Substitutions in an antibody Fv against a putative Se/S carrier protein-like domain

The chemical problem at this site is to cover a few nonpolar side chains while satisfying the acids, amides and exposed backbone around them. The surface belongs to a putative Se/S carrier protein-like domain-containing protein from Lachnospiraceae. All structures and binding outcomes here are computed predictions, not measurements.

Target: MREKKEKLVVSFLTTTQAMAAEKYCQSNQIPGRLIPLPSEISAECGIAWCTGLEEEERICQVIQDGGIQATGIHRVYLYE

Starting Fv: VH: QVQLVQSGAEVKKPGASVKVSCKASGYTSDKYIMNWVRQAPGQGLEWMGLIFPLIDFINYAQKLQGRVTMTTDTSTSTAYMELRSLRSDDTAVYYCARLDTETKQDYWGQGTLVTVSS VL: DIQMTQSPSSLSASVGDRVTITCKASQNINTALGWYQQKPGKAPKRLIYSASTLQSGVPSRFSGSGSGTEFTLTISNLQPEDFATYYCQQTFSKPYTFGQGTKLEIK

Modelled complex:
Amino acid sequence: MREKKEKLVVSFLTTTQAMAAEKYCQSNQIPGRLIPLPSEISAECGIAWCTGLEEEERICQVIQDGGIQATGIHRVYLYE
Amino acid sequence: QVQLVQSGAEVKKPGASVKVSCKASGYTSDKYIMNWVRQAPGQGLEWMGLIFPLIDFINYAQKLQGRVTMTTDTSTSTAYMELRSLRSDDTAVYYCARLDTETKQDYWGQGTLVTVSS
Amino acid sequence: DIQMTQSPSSLSASVGDRVTITCKASQNINTALGWYQQKPGKAPKRLIYSASTLQSGVPSRFSGSGSGTEFTLTISNLQPEDFATYYCQQTFSKPYTFGQGTKLEIK
């Protein structure tokens, strides 16, 4: 049986913002990947950045410094 | 537009505590980081810490750890900063600074003068 | 803690001048640097974030550049309302330290 793990999921208003966030996180060595926006977060289609819970402080830092624009940050159980 | 209105000036004795409020008005949301920054008379700016209510994340400057508490009350759109065991070198203007995470707009309160004297 | 050192501490300039303020970080902060303007008796106002991105509503005569440890704020065609104290702030690693400030005075 595959196990779900709790992940940190950052949501964005636009695909352009999501792709910019991927680039910024990669250049700052924040692990993660783009995923389809989980339905638990929104019924709307979209793209989100998925990373580990241990990256919470770093994600807050890159939002604070202006590196990414986020509409939300969520803890969601996802398959790996 | 968001406006931040802070509580009024306070005079405290050493050893006391102060709790500064910062009420947001106009359009508001929970998609923000609230920073607290202080400025001693004639001095530069000092970052005290932040609270990110959306994920219940709080980060304090290490020098203030143990003396400061930052909280929010979403029902009143108000943020609070409490500083305990006050010393004379805590005399400063205390600012709340709100960063909208979606738009990157930066909003500051008018400042709250806290004077700590014997 | 990351130390942020501004230079100069103060300068005098005339309306219409071009001025440059520098900020040095004690270690690499990538582009996690903001510039703030503060007038006497007022709260600071952010002008620039991520080293070079102009805050919405800030005039284009303000510009920022740099990465790593050296950063520059440039103000072209100085206006009367630009005379203030300017601070840089790093947001790479807590505590998010400010520079000591640069006072820009009218000549």

Numbering is sequential along each chain. Binder residues are marked VH or VL, and unmarked residues are the target's. The baseline is the best design so far, initially the starting Fv.

Variant 1. VH I33N/VL S50R replaces an isoleucine resting against I63 and Q64 and a serine hydrogen-bonded to the D65 backbone. The pair is expected to weaken binding greatly. No reliable pose emerges, so lost nonpolar contact and crowding by arginine are only possible explanations.

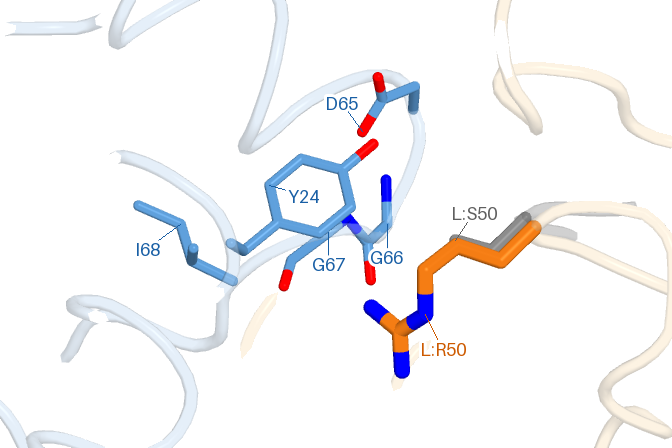
VL S50R overlaid on the baseline pose near Y24, D65 and G66, with the old side chain gray, the new orange and target residues blue. Each close-up shows one of several predicted models, with close polar atoms joined by dashes; the text follows the consensus of the predictions, so the two can differ.

Variant 2. VL Y49D/Y96I removes two tyrosines, the first lying against G66 and the second against Q61 and Q64. When it is introduced, the predicted complex is far weaker. The pose is uncertain, though an aspartate brought near the acidic D65 is a plausible liability.

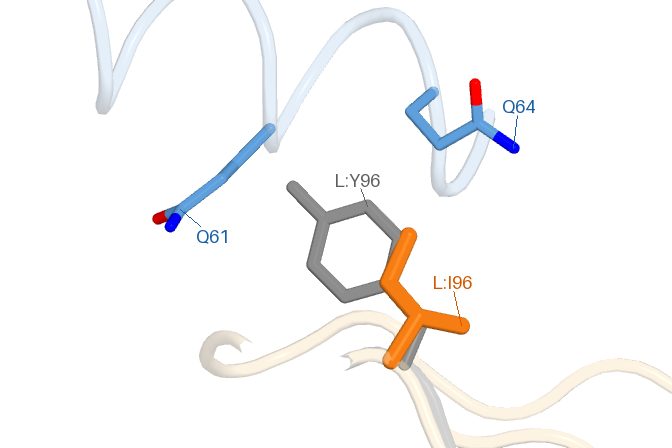
VL Y96I overlaid on the baseline pose beside Q61 and Q64.

Variant 3. Here VH L50Y/VL Y96K is examined, changing the leucine on C60 and the tyrosine on Q61 and Q64. Predicted binding is sharply diminished. The Fv cannot be placed with confidence; tyrosine may be too bulky beside C60, but the lysine could equally be responsible.

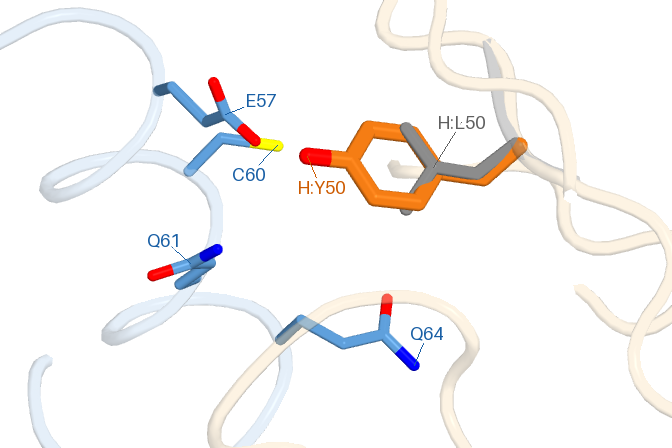
VH L50Y overlaid on the baseline pose near E57, C60, Q61 and Q64.

Variant 4. VH I55L/VL A32F alters an isoleucine that contacts E56, I73 and, through its backbone, R75, and an alanine that touches only D65. Introduced into the baseline, it produces a predicted gain in binding and is carried forward. Leucine keeps the same contacts, while phenylalanine spreads across Y24, N28, Q61, V62 and D65. That added coverage may explain the gain, though neither substitution is tested alone.

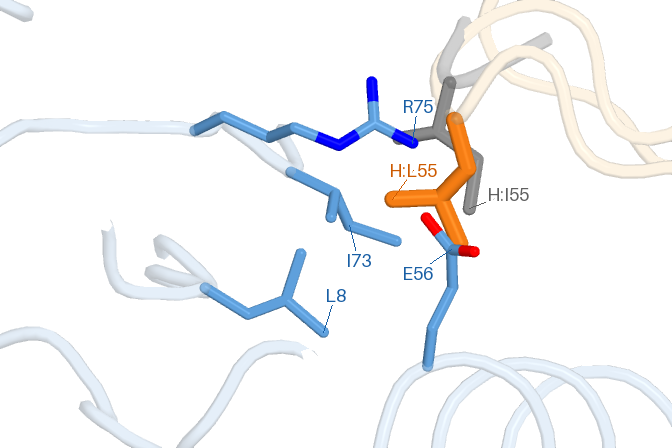
VH I55L among L8, E56, I73 and R75.

Variant 5. VH L50T/VL L33I shortens the leucine on C60 and changes one that only grazes D65. With it applied, predicted binding is reduced. Threonine scarcely reaches C60, and isoleucine makes no lasting target contact. Together with variant 3, this suggests that leucine's size suits the space over C60.

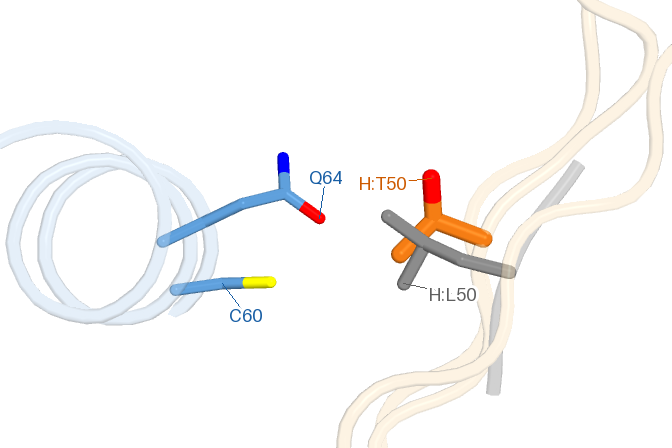
VH L50T near C60 and Q64.

Variant 6. VH T101I replaces a CDR-H3 threonine that leans on I63 and makes two kinds of hydrogen bond to the A70 backbone. Swapped into the baseline, it boosts predicted binding and is kept. Isoleucine gives up the hydroxyl's bond but retains the backbone pairing and the I63 contact, and VL S50 regains a backbone pairing with D65. A nonpolar neighbor probably suits I63 better than a hydroxyl does.

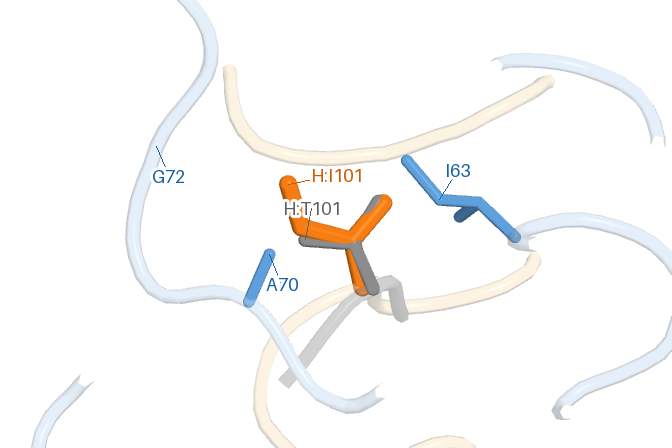
VH T101I beside I63, A70 and G72.

Variant 7. VL T31Y enlarges a threonine that only brushes D65. It is expected to weaken binding. The ring finds no new partner, and VL S50 loses its bonds to the D65 backbone, so the bulk may disturb its surroundings with nothing in return.

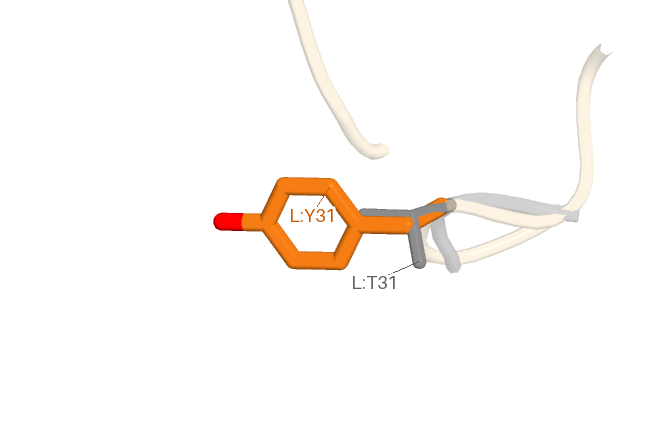
VL T31Y, with no target residue close enough to draw.

Variant 8. VH K31S/F57Y changes a lysine that contacts T71 and bonds to its backbone, and a phenylalanine covering E56, E57 and C60. When it is introduced, the modelled complex is weaker. Serine hardly reaches T71. Tyrosine keeps the ring's contacts, while E57 trades its hydrogen bond with VH N59 for a salt bridge with VL K94. Either disturbance could account for the loss.

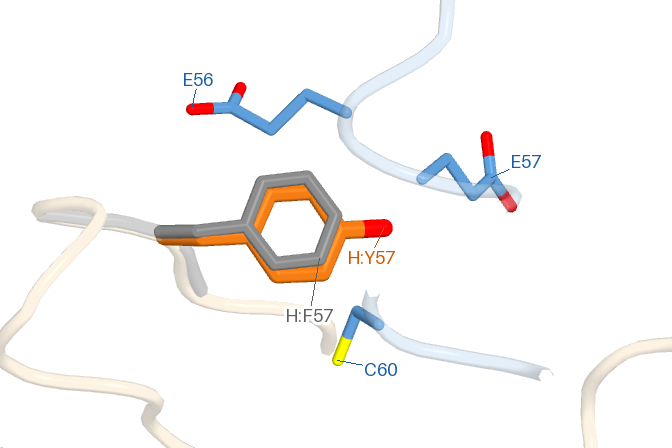
VH F57Y against E56, E57 and C60.

Variant 9. Here VH L55R/VL L33M is examined, replacing the leucine on E56 and I73 and the one grazing D65. Predicted binding is diminished. Methionine stays peripheral. Arginine forms a salt bridge with E56 but sits close to R75, and the VH L50 contact with C60 and VH F52 contact with I63 disappear. Repulsion and loosened packing probably outweigh the ion pair.

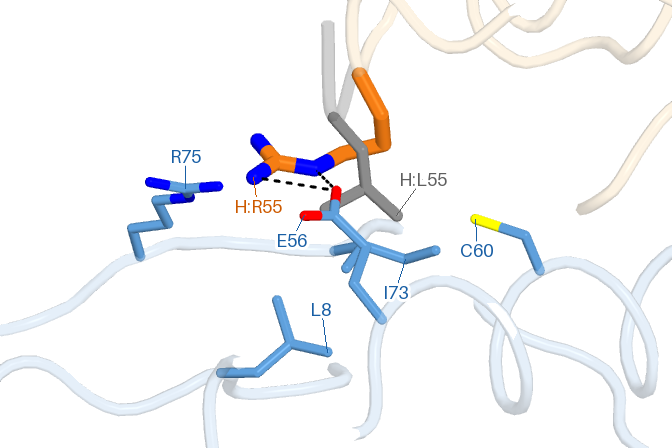
VH L55R among E56, I73 and R75.

Variant 10. VH K31T/L99F changes the lysine on T71 and a leucine resting on Q64. Introduced into the baseline, it produces a large loss in predicted binding. Threonine lets go of T71. Phenylalanine reaches I63 as well as Q64, but VH I33 and VH F52 lose I63, and VH L50 loses C60. The larger ring may displace its neighbors.

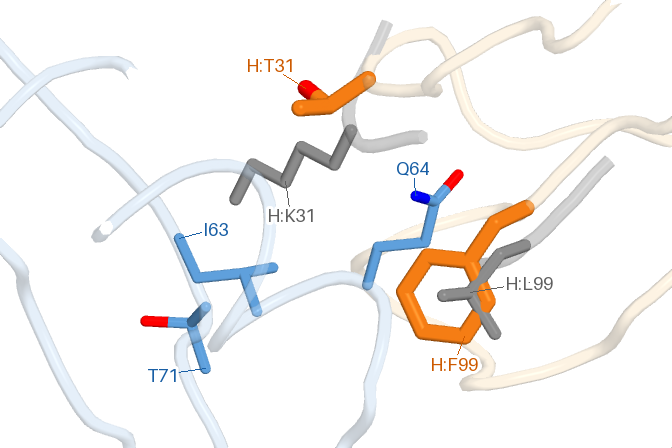
VH L99F and VH K31T with I63, Q64 and T71.

Variant 11. VH E102T replaces a glutamate that touches T71 and bonds to Q69 through its backbone. With it applied, binding is expected to be maintained, and the baseline stands. Threonine keeps the Q69 bond and exchanges the T71 contact for a bond to the A70 backbone. The negative charge appears dispensable.

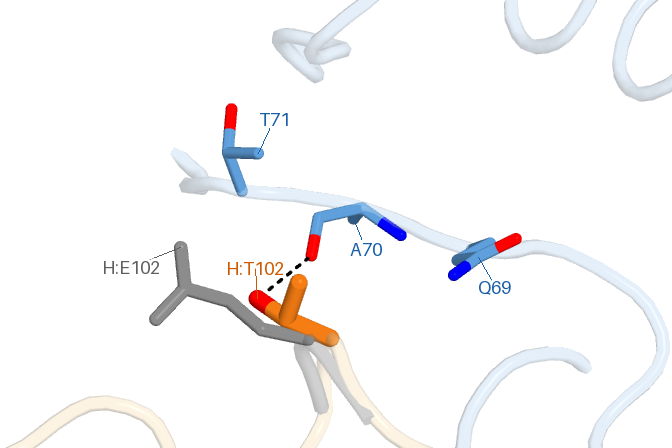
VH E102T beside Q69, A70 and T71.

Variant 12. VH I101Q/E102Q puts amides in place of the isoleucine on I63 and the glutamate on T71. Swapped into the baseline, it impairs predicted binding. VH Q101 touches I63 and A70 and still bonds to the latter, but the backbone-to-backbone pairing is gone. VH Q102 leaves T71. Given variants 6 and 11, polarity at VH 101 is the likelier cause.

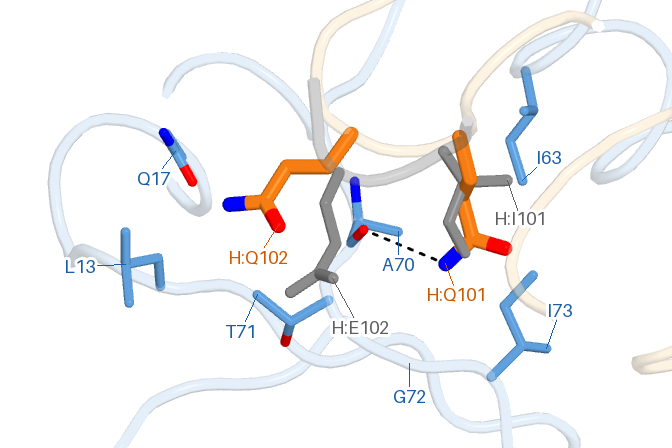
VH I101Q and VH E102Q near I63, A70, T71 and I73.

Variant 13. VH L55S/VL F32P removes the leucine on E56 and I73 and the ring spanning Y24, N28, Q61, V62 and D65. It is expected to weaken binding severely. No dependable pose results. Both substitutions shed nonpolar surface, and proline may also distort CDR-L1.

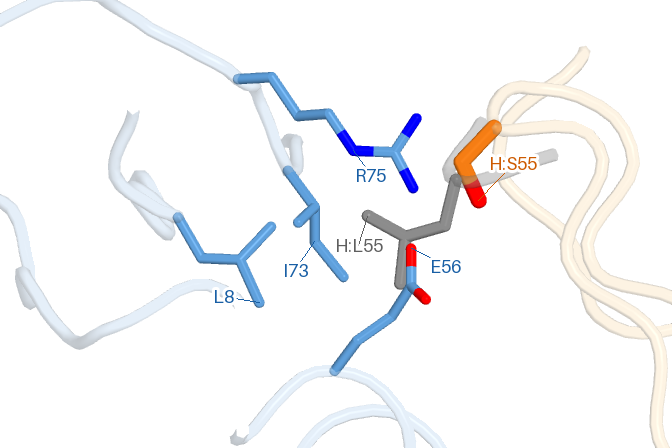
VH L55S overlaid on the baseline pose near E56, I73 and R75.

Variant 14. VH F52Y/VL T31D changes the phenylalanine on C60, I63 and I73 and the threonine at the edge of D65. When it is introduced, the predicted complex is much weaker. Tyrosine loses I63, and VH L50 loses C60. Aspartate bonds to Y24 but lies close to D65. A hydroxyl in the nonpolar patch and repulsion between acids may both contribute.

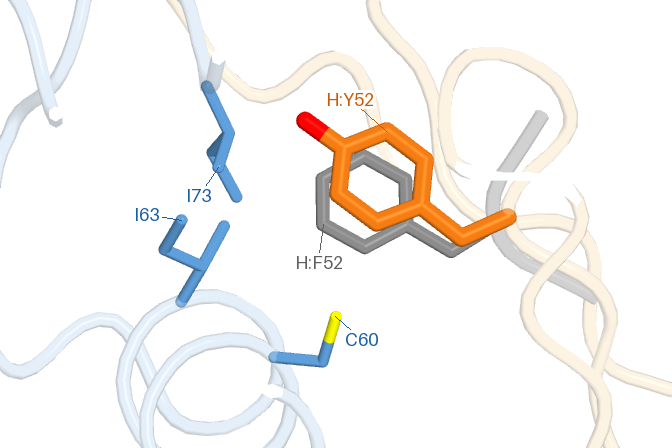
VH F52Y with C60, I63 and I73.

Variant 15. Here VH K104A/VL F32L is examined, trimming a lysine that contacts G66 and Q69 and the ring that spans Y24 to D65. Predicted binding is enhanced, and the pair enters the baseline. Alanine keeps only Q69, and leucine only Q61 and D65. Some hydrogen bonds go, but VL T31 now bonds to Y24, VL R46 bonds to the D65 backbone, and VH I101 settles against A70. Smaller side chains may let the Fv seat better, though their separate effects are unknown.

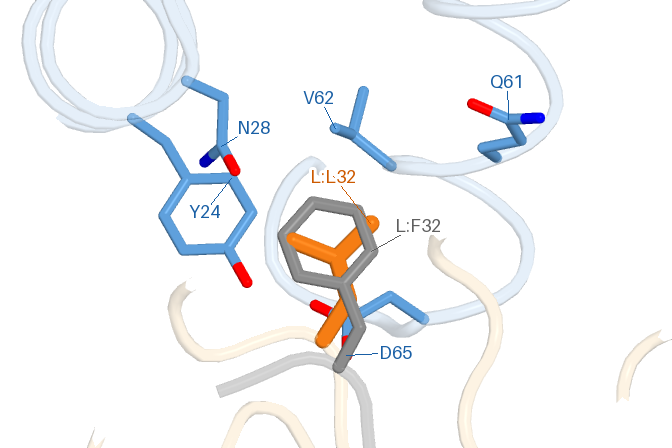
VL F32L with Y24, N28, Q61, V62 and D65.

Variant 16. VH E102T/VL Y96Q changes the glutamate on T71 and a tyrosine that now lies against Q61 and hydrogen-bonds to it. Introduced into the baseline, it produces no net change in predicted binding and is not kept. Threonine bonds to the A70 backbone, while glutamine only skims Q64. Either the ring is dispensable here or the new bonds offset its loss.

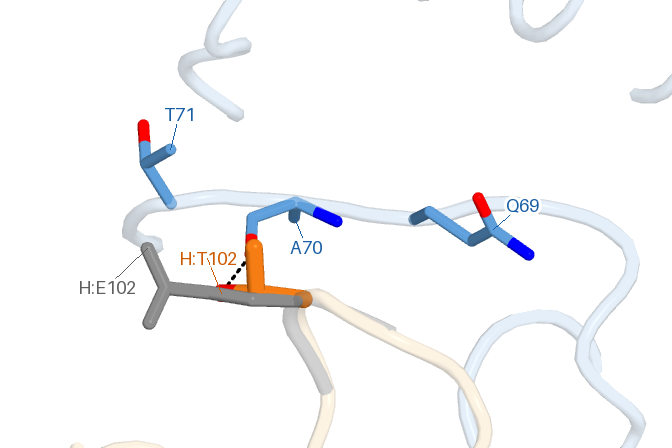
VH E102T near Q69, A70 and T71.

The best design is variant 15, carrying VH I55L/T101I/K104A and VL A32L. It is predicted to bind far better than the starting Fv, with a confidently modelled interface.

Final Fv: VH: QVQLVQSGAEVKKPGASVKVSCKASGYTSDKYIMNWVRQAPGQGLEWMGLIFPLLDFINYAQKLQGRVTMTTDTSTSTAYMELRSLRSDDTAVYYCARLDIETAQDYWGQGTLVTVSS VL: DIQMTQSPSSLSASVGDRVTITCKASQNINTLLGWYQQKPGKAPKRLIYSASTLQSGVPSRFSGSGSGTEFTLTISNLQPEDFATYYCQQTFSKPYTFGQGTKLEIK

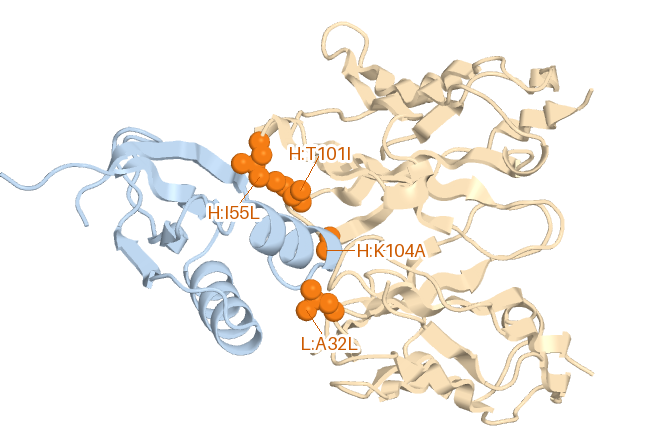
The final complex, with the target pale blue, the binder pale orange and side chains that differ from the start as orange spheres.

Against this target, the predictions favor well-fitted nonpolar cover for C60, I63 and I73: leucine at VH 50, 55 and 99, phenylalanine at VH 52 and 57, and isoleucine at VH 33 and 101. The clearest single gain is isoleucine at VH 101, which keeps its backbone paired with A70. Around this core, the favored design has VH K31 reaching T71, VH N35 bonding to Q64, VH N59 to E57, and small hydroxyl residues at VL 31 and 50 serving Y24 and D65. Leucine at VL 32 together with alanine at VH 104 is preferred, while VH 102 accepts glutamate or threonine.

The predictions argue against extra bulk or polarity in the core, a large ring at VL 31, acids near D65 and positive charge beside R75. Most of these cautions rest on paired substitutions, so they are inferences about the individual positions.